User: How can a small binder hold a surface where acidic side chains lie among exposed aromatic rings? The target is ribose-5-phosphate isomerase B from Actinomycetes, and the binder is an 89-residue minibinder.

Target: MRVFLGTDHAGFELKEHLVSWLKENGHEAVDCGAFGYDAADDYPPFVLRAAARTAAEPGTLGVVIGGSGNGEAIAANKVKGVRAALVWNEDTARLAREHNDANVISIGARQHDLATATRFLELFVGTAYSGEPRHTRRIEMLSEYERTGELPPLPDEA

Starting binder: GLSEEEKFKLLLERVIEFEIEEAKREGREITEEDLEVFEFMREHPDELKEVFRRLAREIINDPEKFRKKAPFMFSVMKKIYRYWKRKNQ

Here is the predicted structure of the unmutated complex.
């Protein structure tokens, strides 16, 4: 699996660890930064590049990292074609893929030790989208809104 | 005892010692860059403490985890050093 990674200083250590883990486990890691430690850097340049690269290459995944992961999830979701999920336990990591076909996850480096965050990545890259019609229908509603800006009808507006 | 800053400085010295001993076991020479990284580690302990805040806590009192993670720590410190060096030329 090809995986794009982006973080600011808050996730620098975790990003380096996950890059190493991906390579050791037969995946291709593409490091989108930060490329060194700078306590004053801002996450959007790195996070948006990881997310944009993921969206541009079908069949790839992305990982964005911050302190809590909230801002990084928000930023990634600004990129057309990205479905970014904030993950904080094994269930949310698995369900990001299985139910939501997420192509990006966001991890809070300050919330988890390296082993736990690595487990989330392992579940993310190792879980297939279920393909169930109810999940696909909901994803398509989001995609249509993203494309057109038009709200889906309420259930009683048919 | 020791302050958290003093404990981290001792951890850095343990990582340096470990890297030297591993190079010796592997028949590998310590490079000039490695020596520069060692000096950088001694001169910048507070910044490195912030980078490794969580990992340091995990390994400082666990010799087996230390052995497994010290090479990773050193590789990351080398990357930090290379970036710092480019910015400060």
């Amino acid at each position: 699996m090809r995986v794009f990674l982006g973080t600011d200083h808050a996730g620098f250590e975790l990003k380096e660890h996950l890059v190493s883990w991906l390579k050791e486990n037969g995946h291709e890691a593409v490091d989108c930064g930060a490329f060194g430690y700078d306590a004053a850097d801002d996450y959007p340049p790195f996070v948006l590049r990881a997310a944009a690269r993921t969206a541009a290459e079908p069949g790839t995944l992305g990982v964005v990292i911050g302190g809590s992961g909230n801002g990084e999830a928000i930023a990634a979701n600004k990129v057309k074609g990205v479905r970014a999920a904030l993950v904080w336990n094994e269930d949310t990591a698995r369900l990001a893929r299985e139910h939501n076909d997420a192509n990006v996850i966001s991890i809070g480096a300050r919330q988890h030790d390296l082993a736990t965050a690595t487990r989330f990545l392992e579940l993310f890259v190792g879980t297939a989208y279920s393909g169930e019609p109810r999940h696909t229908r909901r994803i398509e509603m989001l995609s249509e809104y993203e494309r057109t800006g038009e709200l889906p009808p309420l259930p009683d507006e048919a | 005892g020791l302050s958290e800053e003093e404990k981290f400085k001792l951890l850095l010295e343990r990582v340096i010692e470990f890297e030297i001993e591993e190079a010796k076991r592997e028949g590998r020479e310590i490079t000039e860059e490695d020596l520069e990284v060692f000096e950088f580690m001694r001169e910048h302990p507070d910044e490195l403490k912030e980078v490794f805040r969580r990992l340091a806590r995990e390994i400082i009192n666990d010799p087996e985890k230390f052995r497994k993670k010290a090479p990773f720590m050193f590789s990351v410190m080398k990357k930090i050093y290379r970036y710092w060096k480019r910015k400060n030329q």

Reply: It has to cover nonpolar surface without burying charges that lack partners. All structures and binding effects discussed here are computed, not measured.

User: Binder R53 sits near target R110. Could R53P cost the binder some of its grip?

Reply: No, the predicted grip tightens greatly. P53 rests against target E13, binder R54 gains a backbone hydrogen bond to E13, and binder V51 reaches target F12, although binder F72 and V76 each lose a contact. Proline probably relieves charge repulsion and steadies the start of its helix. This design becomes the running best, on which further substitutions are made.

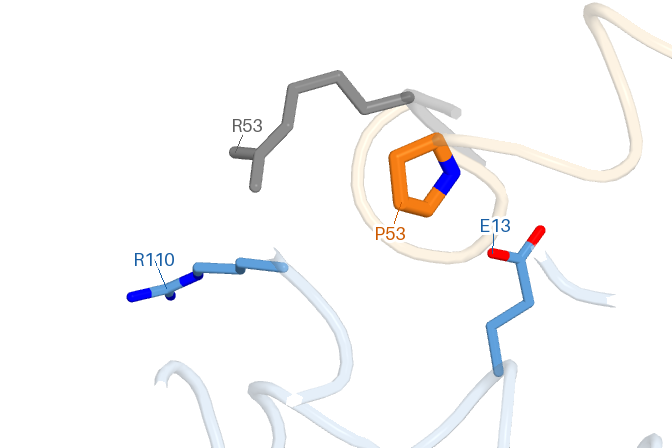
R53P beside target E13 and R110, with the old side chain gray, the new one orange and target residues blue. Throughout, dashed lines are the polar contacts of just the one model drawn; the discussion ignores those that don't recur across predictions.

User: Binder V51 lies against target F12 and Y37. Does V51H gain or lose affinity?

Reply: It loses much of its predicted affinity, and no reliable binding pose emerges. Histidine may be too large or polar for this aromatic patch.

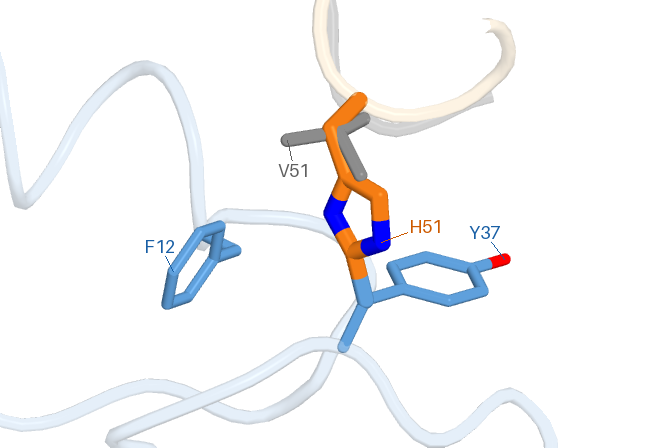
V51H with target F12 and Y37.

User: Binder R54 and L55 form backbone hydrogen bonds to target E13, R54 also bonds to the target backbone at A109, R110 and H112, and binder F72 touches target E16, H17 and S20. Would R54E/L55E/F72V be worth keeping?

Reply: No, predicted binding declines sharply, leaving the pose uncertain. New carboxylates near target E13 could be repelled, but no single substitution can be blamed.

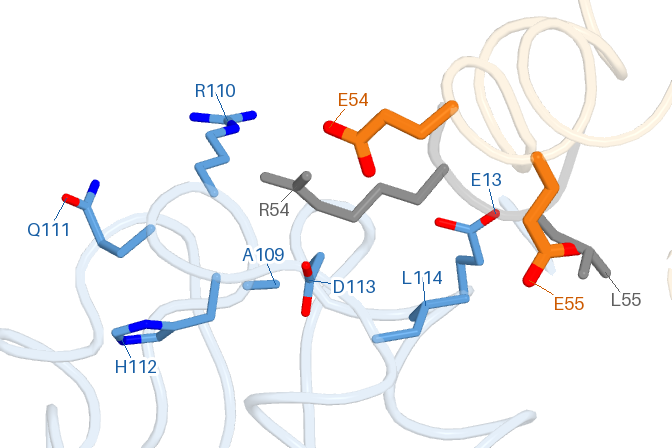
R54E/L55E overlaid on the earlier pose, with target E13 and A109 through L114.

User: Binder V51 and I80 both touch target F12, while F72 meets the target helix around H17. Is V51K/F72N/I80Q favourable?

Reply: No, it is predicted to be very unfavourable, with no dependable placement. Making these nonpolar contacts polar together plausibly removes much of the drive to associate.

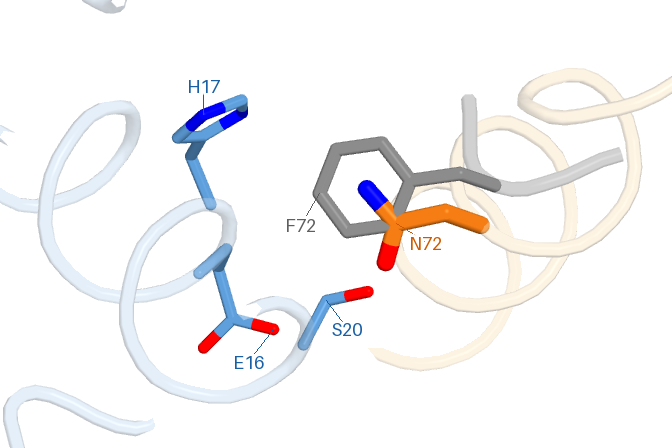
F72N with target E16, H17 and S20.

User: Binder L55 bonds to target E13 through its backbone. Could L55M weaken the grip?

Reply: Yes, the modelled grip loosens greatly. M55 keeps that bond and reaches target L114, and binder Y83 gains target F35, while binder R54 loses target D113. These contacts do not explain so large a loss.

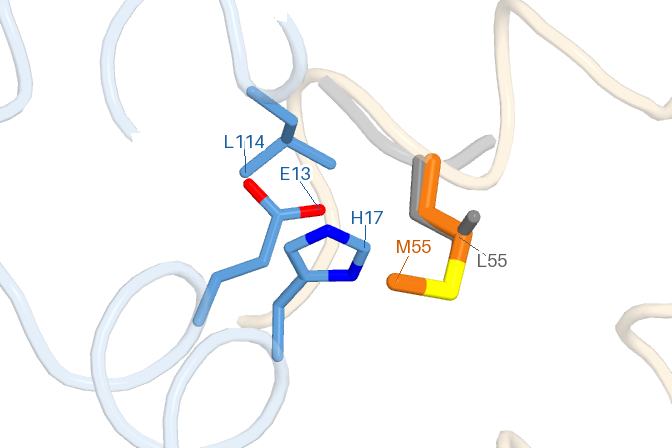
L55M with target E13, H17 and L114.

User: Binder K79 forms salt bridges with target E16 and D31, touches F35 and lies near K15. Tell me whether K79R gains or loses affinity.

Reply: It loses predicted affinity. Arginine retains target E16 but gives up D31 and F35, suggesting that lysine's compact charged tip fits better between the acids.

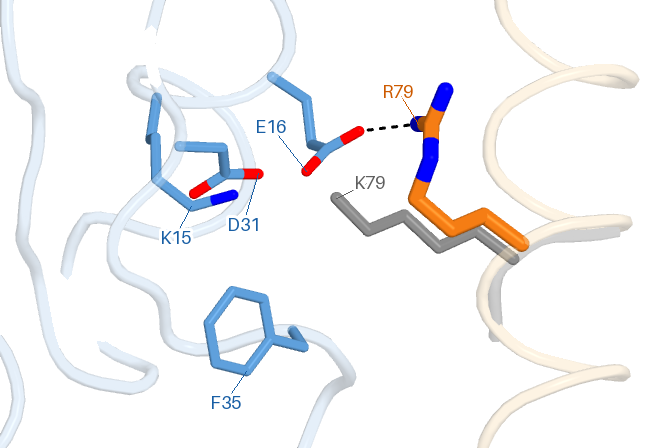
K79R with target K15, E16, D31 and F35.

User: Binder P53 rests on target E13. Would P53H be worth adopting?

Reply: No, computed binding falls steeply. Histidine finds no lasting partner, binder V51 loses target F12, and binder R54 loses its backbone bond to target E13 and its contact with D113. Proline may be positioning its neighbours.

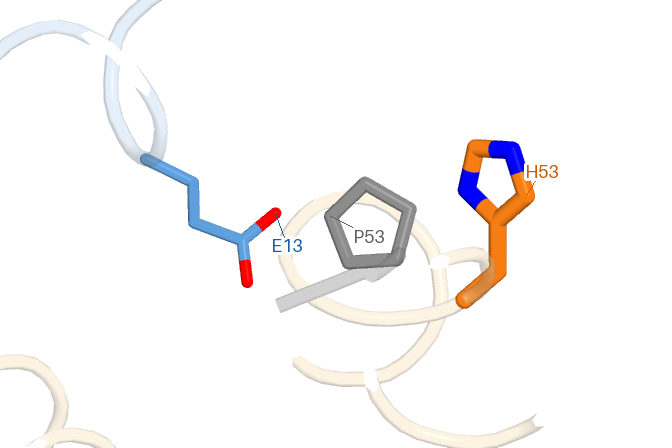
P53H with target E13.

User: Binder F72 covers target E16, H17 and S20. Is F72N alone a favourable change?

Reply: No, it is strongly unfavourable in the prediction, and the binder has no trustworthy pose. A small amide probably cannot replace a broad ring against this helix.

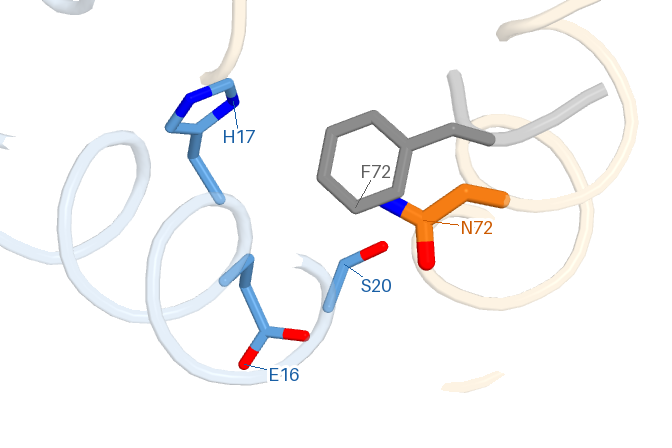
F72N beside target E16, H17 and S20.

User: Could P53A, replacing the proline that touches target E13, cost some grip?

Reply: Yes, the predicted grip is far looser. Alanine makes no stable contact, and its neighbours suffer the same losses as with histidine, although binder F72 gains target E13. Since alanine is also uncharged, proline's advantage likely goes beyond removing repulsion.

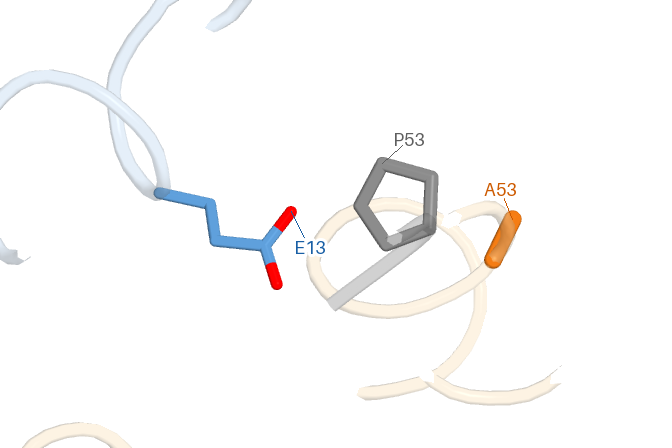
P53A with target E13.

User: Binder E50 touches target Y37, and binder F52 and P53 touch target E13. Does E50L/F52K/P53N gain or lose affinity?

Reply: It is predicted to lose a great deal, with no settled pose. Removing proline may contribute, but this design cannot separate the effects.

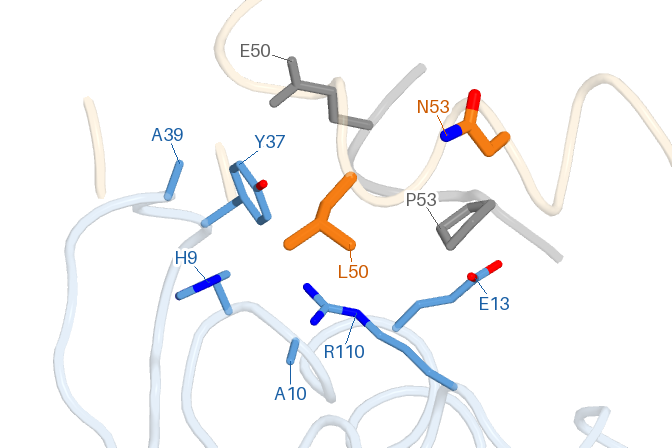
E50L/P53N with target residues including E13, Y37 and R110.

User: Would F72T, replacing the ring against target E16, H17 and S20, be worth keeping?

Reply: No, expected binding drops heavily, and the binder cannot be placed reliably. Short, branched threonine presumably covers too little of the helix.

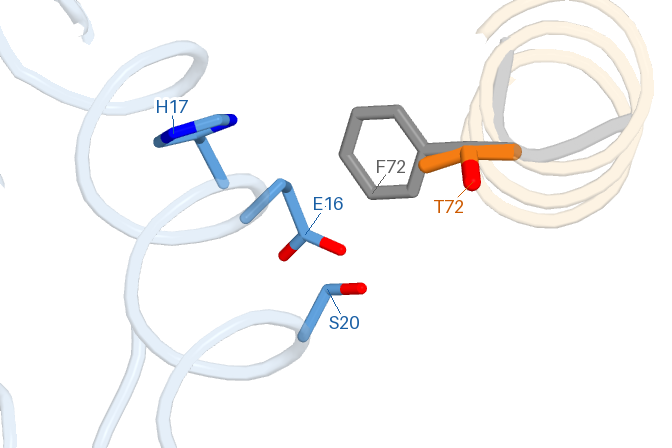
F72T overlaid on the earlier pose, with target E16, H17 and S20.

User: Binder K87 forms a salt bridge with target D38. Is K87E favourable?

Reply: No, it is predicted to be unfavourable. E87 holds no steady contact, probably because an attractive charge pair has become a repulsive one.

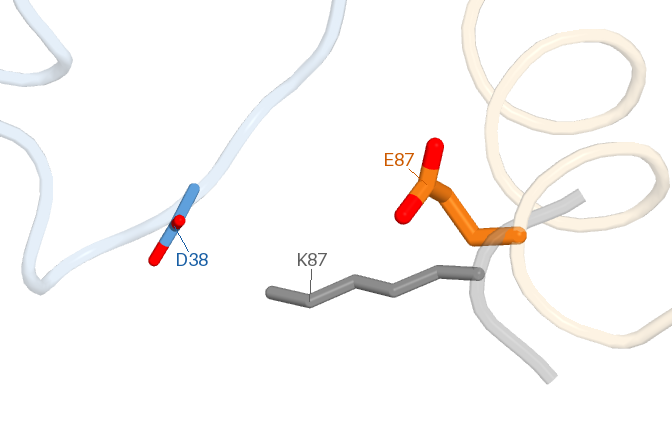
K87E with target D38.

User: Binder Y83 lies over target G36. Could Y83T loosen the hold?

Reply: Yes, the modelled hold weakens greatly. Threonine only grazes target F35, binder K87 loses its bridge to target D38, and binder R54 loses target D113. A ring may be needed to reach the loop around target G36.

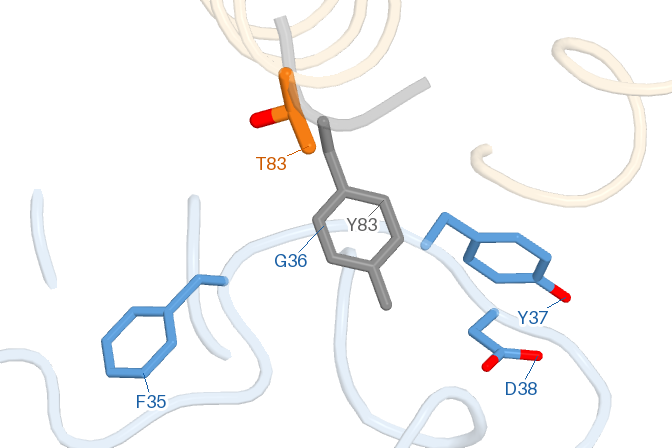
Y83T with target F35, G36, Y37 and D38.

User: Binder L55 contributes a backbone bond to target E13. Tell me whether L55Y gains or loses affinity.

Reply: Predicted affinity falls sharply. Tyrosine keeps the bond and presses against target E13 and L114, but binder P53 loses target E13, and binder R54 loses target H112 and D113. The bulky ring may displace its neighbours, though bulk hardly explains the methionine result.

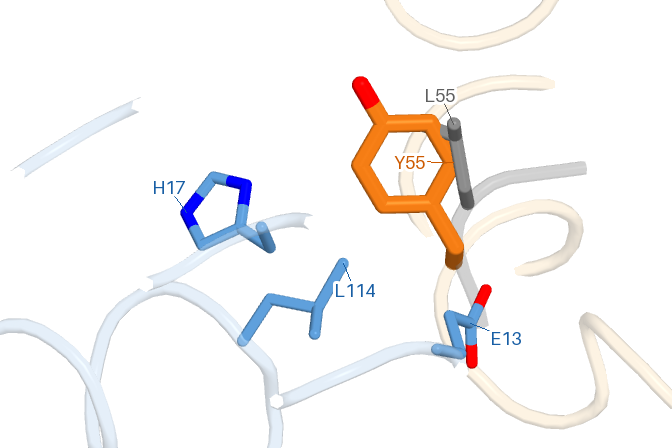
L55Y with target E13, H17 and L114.

User: The running best still carries only R53P. Its R54 contacts target E13, D113, L114 and the nearby backbone, its F72 covers target E16, H17 and S20, and its Y83 touches target G36. Would R54N/F72H/Y83H be worth adopting?

Reply: Yes, predicted binding improves, and this becomes the running best. N54 gives up the bonds to target A109, R110 and H112, but keeps L114 and the backbone bond to E13, adding another hydrogen bond to E13. H72 touches only target E16. H83 stays on target G36 and hydrogen-bonds to D38. Binder V76 regains target F12, while binder F52 leaves target E13. The new bonds to acidic residues may explain the gain, but no substitution can be credited alone.

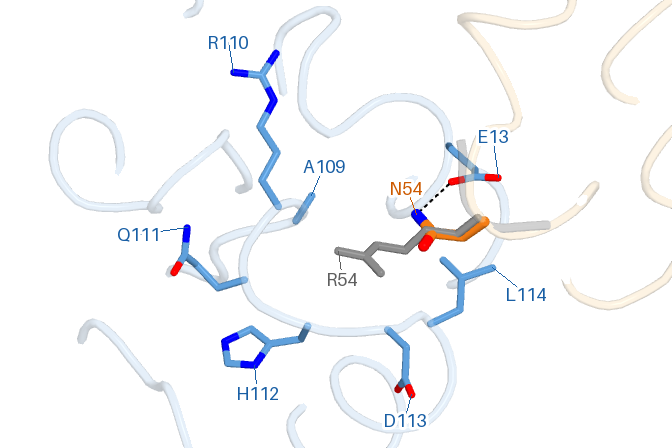
R54N with target E13 and A109 through L114.

User: Which design is best overall?

Reply: It is R53P/R54N/F72H/Y83H, predicted to bind far better than the start.

Final binder: GLSEEEKFKLLLERVIEFEIEEAKREGREITEEDLEVFEFMREHPDELKEVFPNLAREIINDPEKFRKKAPHMFSVMKKIYRHWKRKNQ

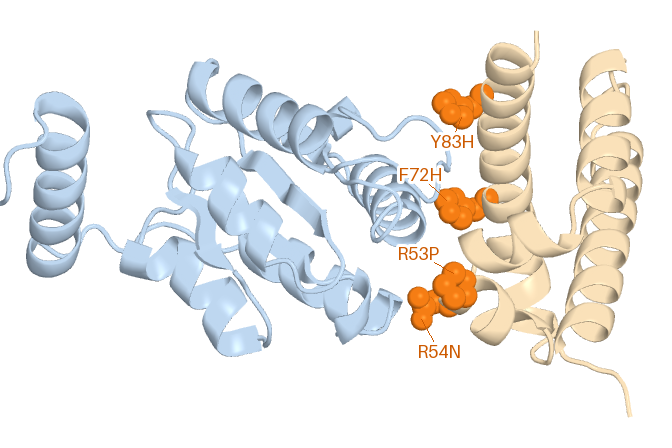
The final complex, with the target pale blue, the binder pale orange and side chains differing from the start as orange spheres.

User: What does this target want from a binder?

Reply: The predictions favour proline at binder position 53, beside backbone hydrogen bonds from 54 and 55 to target E13, with leucine retained at 55. They favour nonpolar binder V51, V76 and I80 around target F12, though only V51 is tested alone. Lysines suit binder positions 79, facing target E16 and D31, and 87, facing target D38. Flat rings appear preferred at binder positions 72 and 83, where histidines are supported only together and with N54.

The predictions argue against replacing that proline, shrinking those rings, putting polar groups at 51, swapping lysine for arginine at 79, or placing an acid opposite target D38.